Biochemist: The target is a glycosyltransferase family 2 protein from Neisseria gonorrhoeae.

Target sequence: MQPLVSVLICAYNVEKYFAQSLAAVVNQTWRNLDILIVDDGSTDGTLAIAKDFQKRDSRIKILAQAQNSGLIPSLNIGLDELAKSGGGGYIARTDAEDIASP

Starting minibinder: QDIEDVEVAISEDDNGNLSVLGAIKWKDLKKNGRILPAVKLKFDKKKGEVTFTLNKLDLKKEEPTGVETFTLPFSSPEETAEKAKERFAAFLNQ

Predicted complex (target, then binder):
């Protein structure tokens, strides 16, 4: 049985790539995932894409920030959330724009 | 030092594209989880080679603290992931 991996994804204004990036995570052969998306105050369609995937995949949780604070603050926000949830599992960082390369 | 385990998973889609997850289990996430590594890949389908980029990000300093890049021949998602896992574990112990 695969242990749970919490995937931490920080996204900011990546509407052009984000659906492809999320699909790669959702379709990973490692199925036992908890997917935490931190939206860093996106002003484009990024958050809508995240919410659409969430409708189809109950493993996805979204933290939407009111305004942009940057990658590092967003990652800290995500880690703090994961630590509240018990904090004993595997964590995989995946940046939204880094997995969109064909 | 404070890492309990490392895992790497590689998936191949219907178009032959690869994706990777590099996962870390910390002994104590609250204490040690502010050095946050990641694994990325690029697949050269013509050469049959996968290039991995490993990085460490120090969330306390807001700066990268290490990068390593290496290339492996692609054999299968499972076999290639096992080799990448060995390199990822070594990188994290530096």
């Amino acid at each position: 049985m695969q242990p749970l991996v919490s995937v931490l994804i920080c996204a900011y204004n990546v509407e052009k790539y984000f659906a492809q990036s999320l699909a790669a995570v959702v379709n990973q052969t490692w199925r036992n995932l908890d997917i935490l998306i931190v939206d860093d105050g996106s002003t484009d369609g990024t958050l809508a894409i995240a919410k659409d995937f969430q409708k189809r995949d109950s493993r996805i949780k979204i933290l939407a920030q009111a305004q942009n604070s940057g990658l590092i603050p967003s990652l800290n926000i995500g880690l703090d959330e994961l630590a509240k949830s018990g904090g004993g599992g595997y964590i995989a960082r995946t940046d939204a724009e880094d997995i969109a390369s064909p | 030092q404070d890492i309990e385990d490392v895992e790497v998973a590689i998936s191949e889609d219907d178009n032959g594209n690869l994706s990777v997850l590099g996962a870390i289990k910390w002994k104590d996430l609250k204490k040690n989880g502010r050095i946050l590594p990641a694994v990325k890949l690029k697949f050269d389908k013509k050469k049959g080679e996968v290039t991995f980029t490993l990085n460490k990000l120090d969330l306390k300093k807001e700066e990268p603290t290490g990068v390593e890049t290496f290339t492996l021949p692609f054999s299968s998602p499972e076999e290639t992931a096992e080799k990448a896992k060995e390199r990822f574990a070594a990188f994290l112990n530096q």

Structural biologist: Every structure and every effect on binding described here is computed, not measured.

Biochemist: What does K40S do to the binder?

Structural biologist: It is computed to be neutral, so the parent, our running best, stays. In strand 3, Lys40 forms a salt bridge with the target's Asp98; serine keeps the contact without the charge pairing. That bridge appears dispensable.

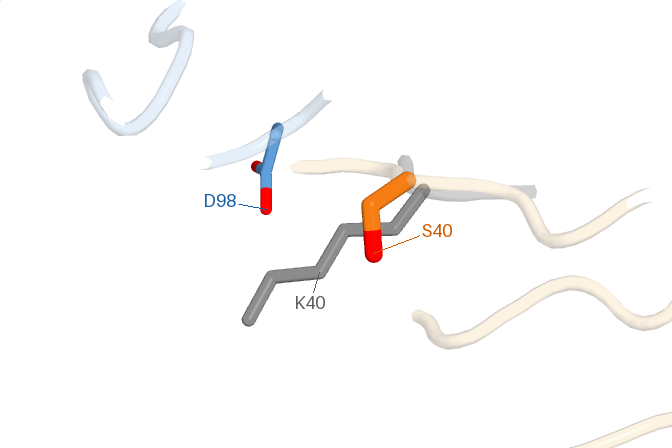
K40S near the target's Asp98, with the old side chain gray, the new one orange and target residues blue. These views use one predicted model apiece and draw its polar contacts as dashes; the discussion ignores those that don't recur across predictions.

Biochemist: And I24M, in strand 2?

Structural biologist: It comes out ahead in the prediction and becomes the parent. Either residue makes a backbone hydrogen bond with the target's Ile91. Nearby, binder Trp26 gains the target's Leu79 and Leu82, and binder Ala23 trades Val5 for Ala92. Flexible, unbranched methionine may let its neighbors settle differently.

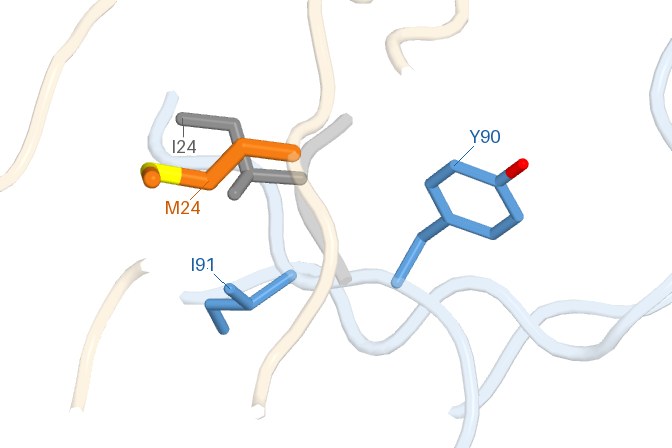
I24M beside the target's Tyr90 and Ile91.

Biochemist: How about L59Y with E63D?

Structural biologist: The pair is expected to hurt. From a binder loop, Leu59 reaches the target's helical Ile72, Leu75, Asn76 and Leu79, whereas tyrosine retains only Asn76 and loses the backbone hydrogen bond to it. Position 63 hardly makes contact anyway, so I suspect the ring fits poorly, though it isn't tested alone.

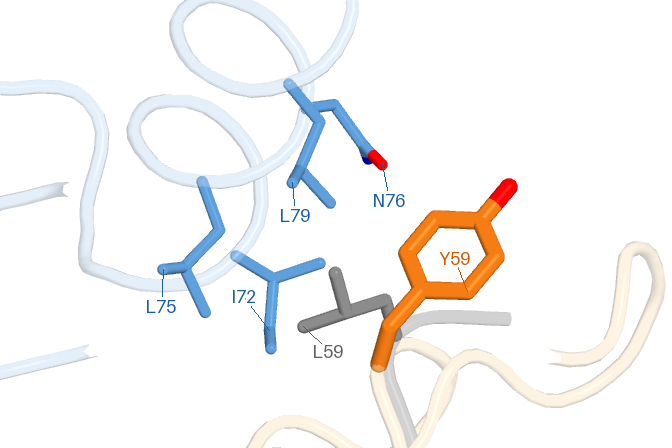
L59Y with the target's Ile72, Leu75, Asn76 and Leu79.

Biochemist: What happens with S11R and L21F together?

Structural biologist: This mutant falls far behind in the prediction. Binder Ser11 hydrogen-bonds to the target's Gln28 and Thr29; arginine bonds to the Asn27 backbone instead. Binder Leu21 nestles against the target's Val7, Gln28 and Leu33, while phenylalanine gives up Val7 and adds Val5, Trp30 and Ala92. Either larger side chain could be disturbing a close fit.

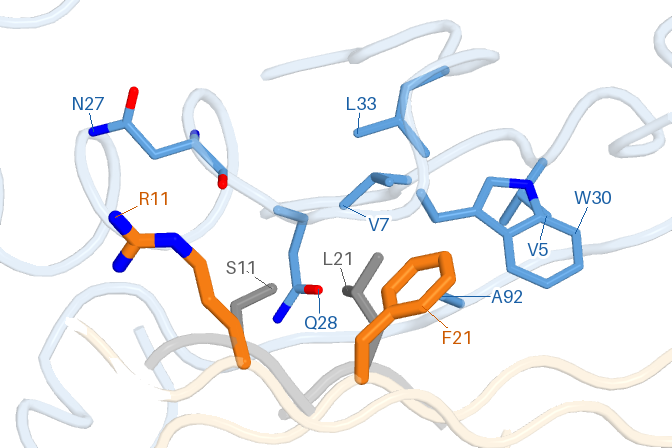
L21F and S11R among target residues including Val7, Asn27, Gln28 and Leu33.

Biochemist: What about S19V?

Structural biologist: It is computed to be strongly unfavorable. Serine in strand 2 hydrogen-bonds to the target's Gln28. Valine, lacking a hydroxyl, touches the target's Ala24 instead, and binder Leu21 shifts off its usual partners. The small polar residue probably helps position this strand.

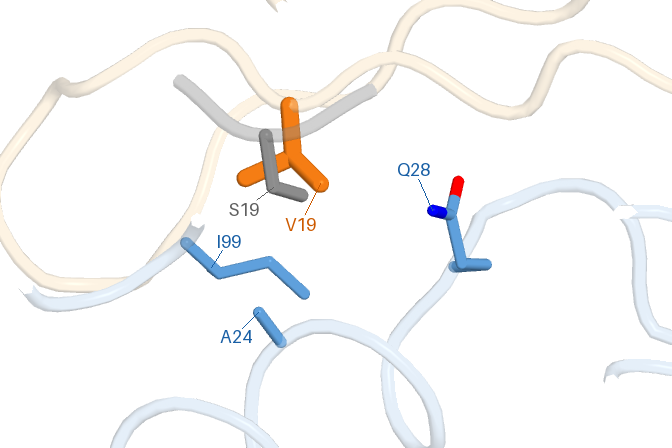
S19V with the target's Ala24, Gln28 and Ile99.

Biochemist: And L21D combined with K25I?

Structural biologist: They are expected to hurt badly. No reliable bound arrangement emerges, so I can't describe new contacts. In the parent, Lys25 lies against the target's Tyr90 and Leu21 against a largely hydrophobic patch. Burying aspartate there would be costly, but K25I may contribute.

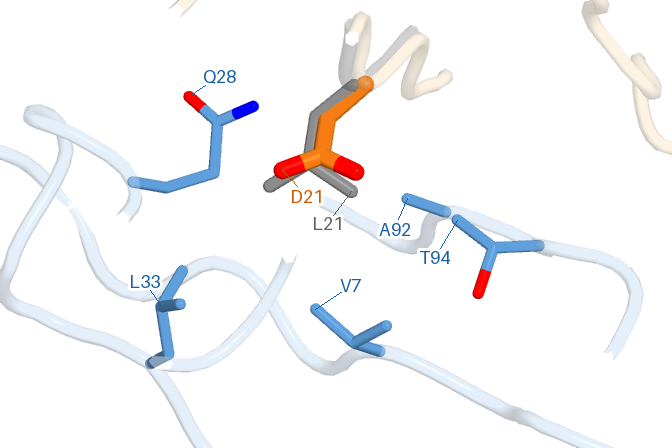
L21D overlaid on the parent's pose, near the target's Val7, Gln28 and Leu33.

Biochemist: How does L21P fare?

Structural biologist: It comes out far behind in the prediction. Proline keeps only the target's Gln28, losing Val7 and Leu33, and binder Ser11 and Ser19 no longer hydrogen-bond to Gln28. Proline lacks a backbone NH and suits strands poorly, so distortion may compound the lost packing.

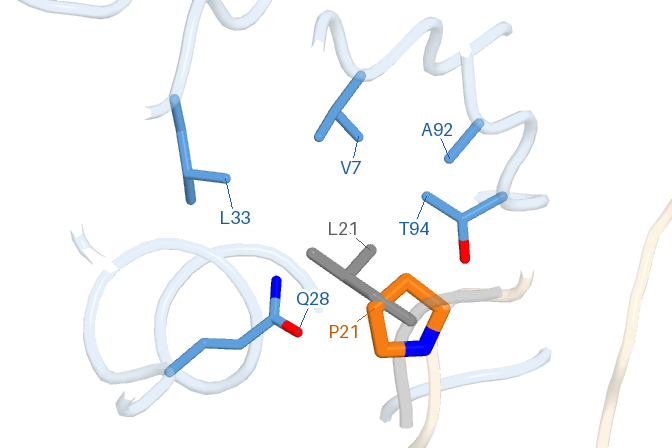
L21P near the target's Val7, Gln28 and Leu33.

Biochemist: What of D5M plus E62W?

Structural biologist: That combination is computed to be highly unfavorable. The binder's loop residue Asp5 hydrogen-bonds to the target's Tyr90, while methionine finds no stable partner. In strand 5, tryptophan keeps glutamate's contact with the target's Ile72 and adds Pro73. Either the lost bond or the added bulk might be responsible.

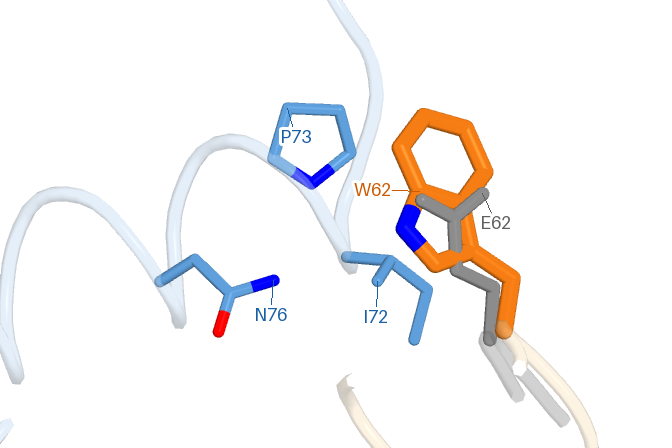
E62W beside the target's Ile72, Pro73 and Asn76.

Biochemist: And E7I with E63K?

Structural biologist: These are expected to help, and both join I24M in the new parent. Position 7, in strand 1, lies against the target's Trp30 and Tyr90 before and after, and isoleucine plausibly suits those rings better than a carboxylate. Binder Ala23 also regains the target's Val5. Position 63 still only grazes the target's Ile72, but its charge reversal could matter, so neither substitution gets sole credit.

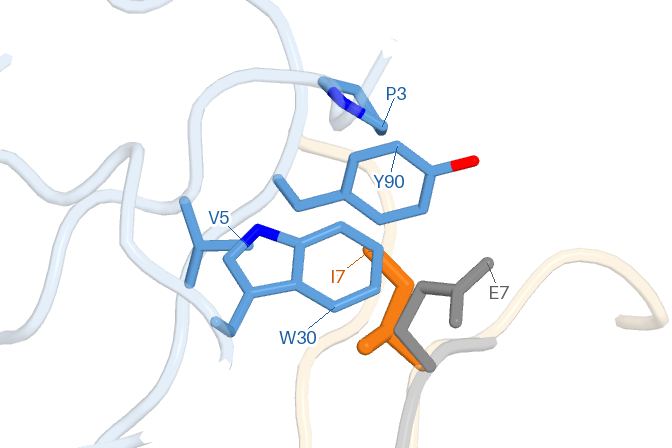
E7I with the target's Pro3, Val5, Trp30 and Tyr90.

Biochemist: What do M24L and L29I do?

Structural biologist: Together they come out behind in the prediction. Leu24 preserves the backbone bond with the target's Ile91. In helix 1, Leu29 touches the target's Leu79, but isoleucine merely brushes Ile91. Binder Leu21 also loses the target's Val7 and Leu33. Side-chain shape seems to matter, though I can't say at which position.

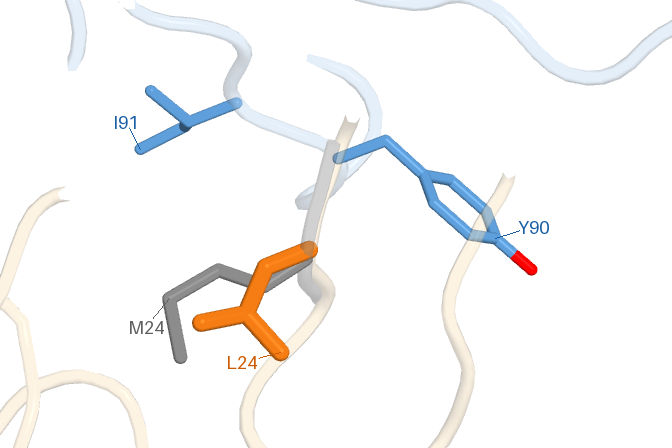
M24L beside the target's Tyr90 and Ile91.

Biochemist: How about L21K?

Structural biologist: It is expected to hurt severely. Like proline, lysine holds on to the target's Gln28 but not Val7 or Leu33, and binder Ala9 loses the target's Trp30. With every replacement tried faring poorly, this site seems to need both leucine's shape and its nonpolar character.

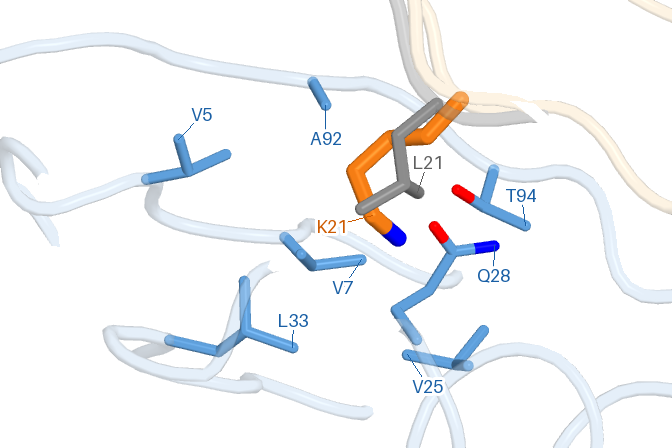
L21K among target residues including Val7, Gln28 and Leu33.

Biochemist: And L36I alongside L57V?

Structural biologist: The mutant is computed to be very unfavorable. In strand 3, position 36 keeps its backbone bond to the target's Arg93 but swaps Leu75 for Leu79. In strand 4, position 57 moves from the target's Arg93 to Ile72. Both new residues branch close to the backbone, which may spoil the fit, and binder Leu21 shifts too.

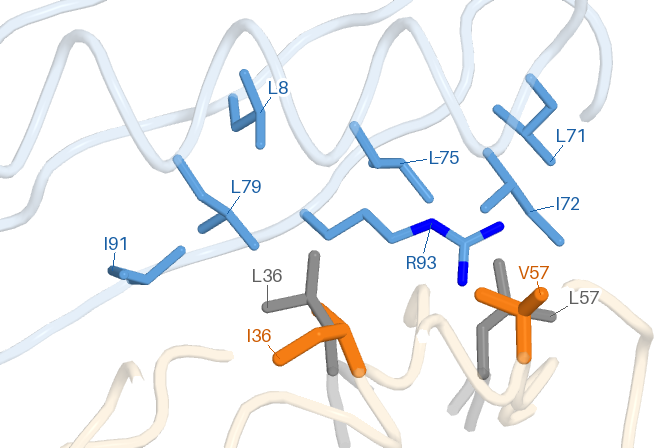
L36I and L57V near the target's Ile72, Leu75, Leu79 and Arg93.

Biochemist: What does P37D do?

Structural biologist: It comes out behind in the prediction. Proline in strand 3 scarcely meets the target's Arg93, whereas aspartate forms a salt bridge with it. However, binder Leu21, Ala23 and Leu29 lose the target's Leu33, Tyr90 and Leu79, respectively. Perhaps proline's rigidity is worth more than the charge pair.

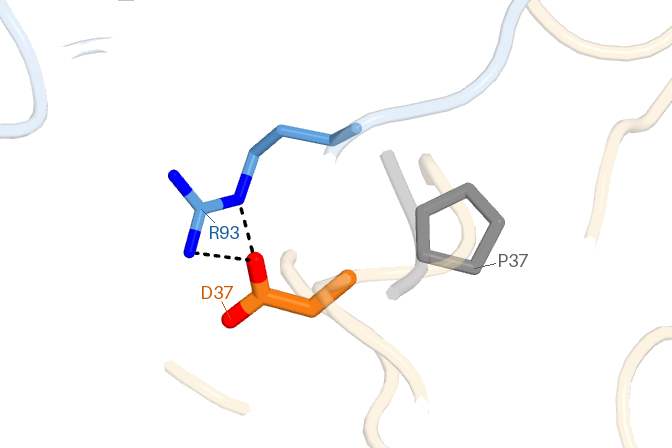
P37D beside the target's Arg93.

Biochemist: And K25R with V39L?

Structural biologist: They are expected to hurt a great deal. Arginine in strand 2 retains the target's Tyr90 and adds Gly89, while position 39 in strand 3 loses a marginal contact with the target's Arg93. Those modest changes don't explain the result, although binder Leu21 again leaves the target's Val7 and Leu33.

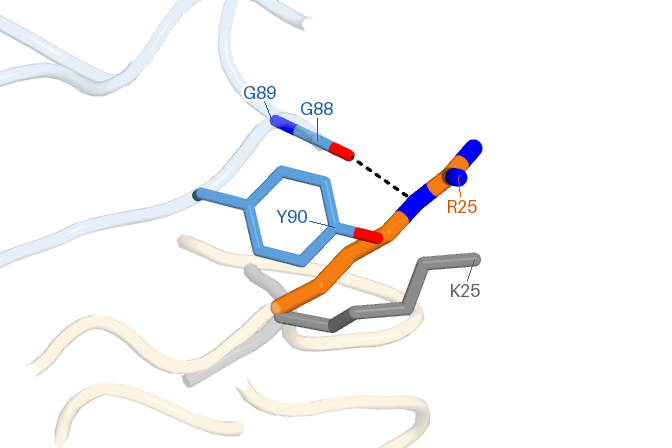
K25R with the target's Gly88, Gly89 and Tyr90.

Biochemist: What about D5N and A38R?

Structural biologist: They come out about level in the prediction, so the parent stays. Asn5 loses aspartate's hydrogen bond to the target's Tyr90. Arg38, in strand 3, forms salt bridges with the target's Asp95 and Asp98 but sits near the like-charged Arg93, which loses hydrogen bonds to binder Leu36 and Asn55. Gains and losses may cancel.

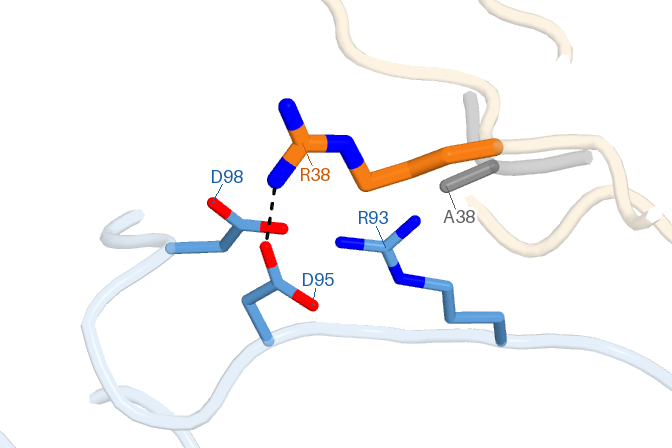
A38R with the target's Arg93, Asp95 and Asp98.

Biochemist: How does I10E fare?

Structural biologist: It is computed to be strongly unfavorable. Isoleucine in strand 1 has little contact with the target's Gln28 and Thr29, while Glu10 hydrogen-bonds to both. But binder Ser11 loses its bonds to Thr29, and binder Ala9 leaves the target's Trp30. The new bonds seem to displace a better arrangement.

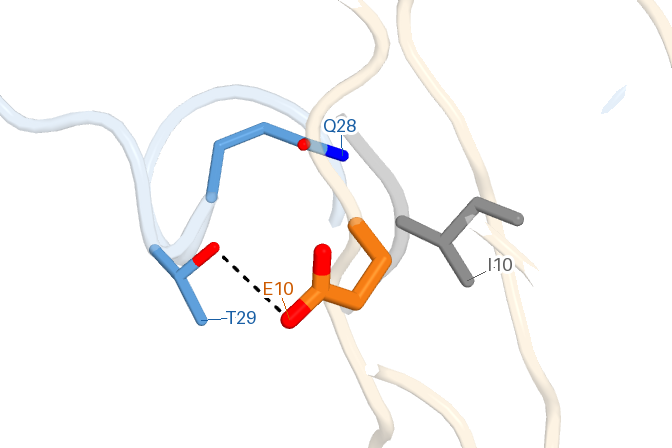
I10E beside the target's Gln28 and Thr29.

Biochemist: And L57M?

Structural biologist: It is expected to make little difference and isn't kept. Methionine touches the target's Ile72 in place of Arg93, while binder Leu36 loses the target's Leu75 and its backbone bond to Arg93. Position 57 apparently tolerates another sizeable hydrophobic residue.

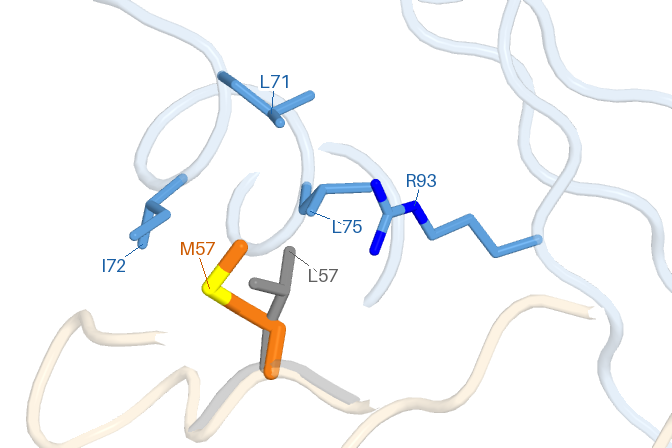
L57M with the target's Leu71, Ile72, Leu75 and Arg93.

Biochemist: Which design is best overall?

Structural biologist: The one carrying E7I, I24M and E63K. It comes out far ahead of the start in the prediction, with a confidently modelled interface.

Final sequence: QDIEDVIVAISEDDNGNLSVLGAMKWKDLKKNGRILPAVKLKFDKKKGEVTFTLNKLDLKKEKPTGVETFTLPFSSPEETAEKAKERFAAFLNQ

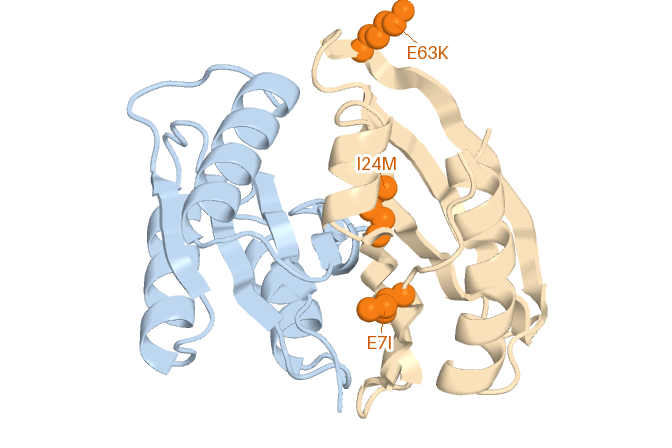
The final complex, with the target pale blue, the binder pale orange and side chains that differ from the start as orange spheres.

Biochemist: So what does this target want from a binder?

Structural biologist: The predictions favor well-fitted hydrophobic side chains beside small hydrogen-bonding ones. Binder strand 2 is central: leucine at 21 against the target's Val7 and Leu33, serine at 19 for its Gln28, and methionine at 24, whose backbone pairs with its Ile91. In strand 1, they favor keeping Ile10 and Ser11 by the target's Gln28 and Thr29. Isoleucine at 7 faces the target's Trp30 and Tyr90, though it is only seen to help together with Lys63. Binder Trp26, Leu29, Leu36 and Leu59 cover the target's helix around Leu75 and Leu79, with Arg34 pairing with its Asp80.

The predictions argue against charge or proline at binder position 21, valine at 19 and glutamate at 10, and, less certainly, against large rings at 21 or 59. Binder positions 40 and 57 show some tolerance. Added salt bridges around the target's Arg93, Asp95 and Asp98 bring no predicted gain here, so preserving the existing fit looks more valuable than adding contacts.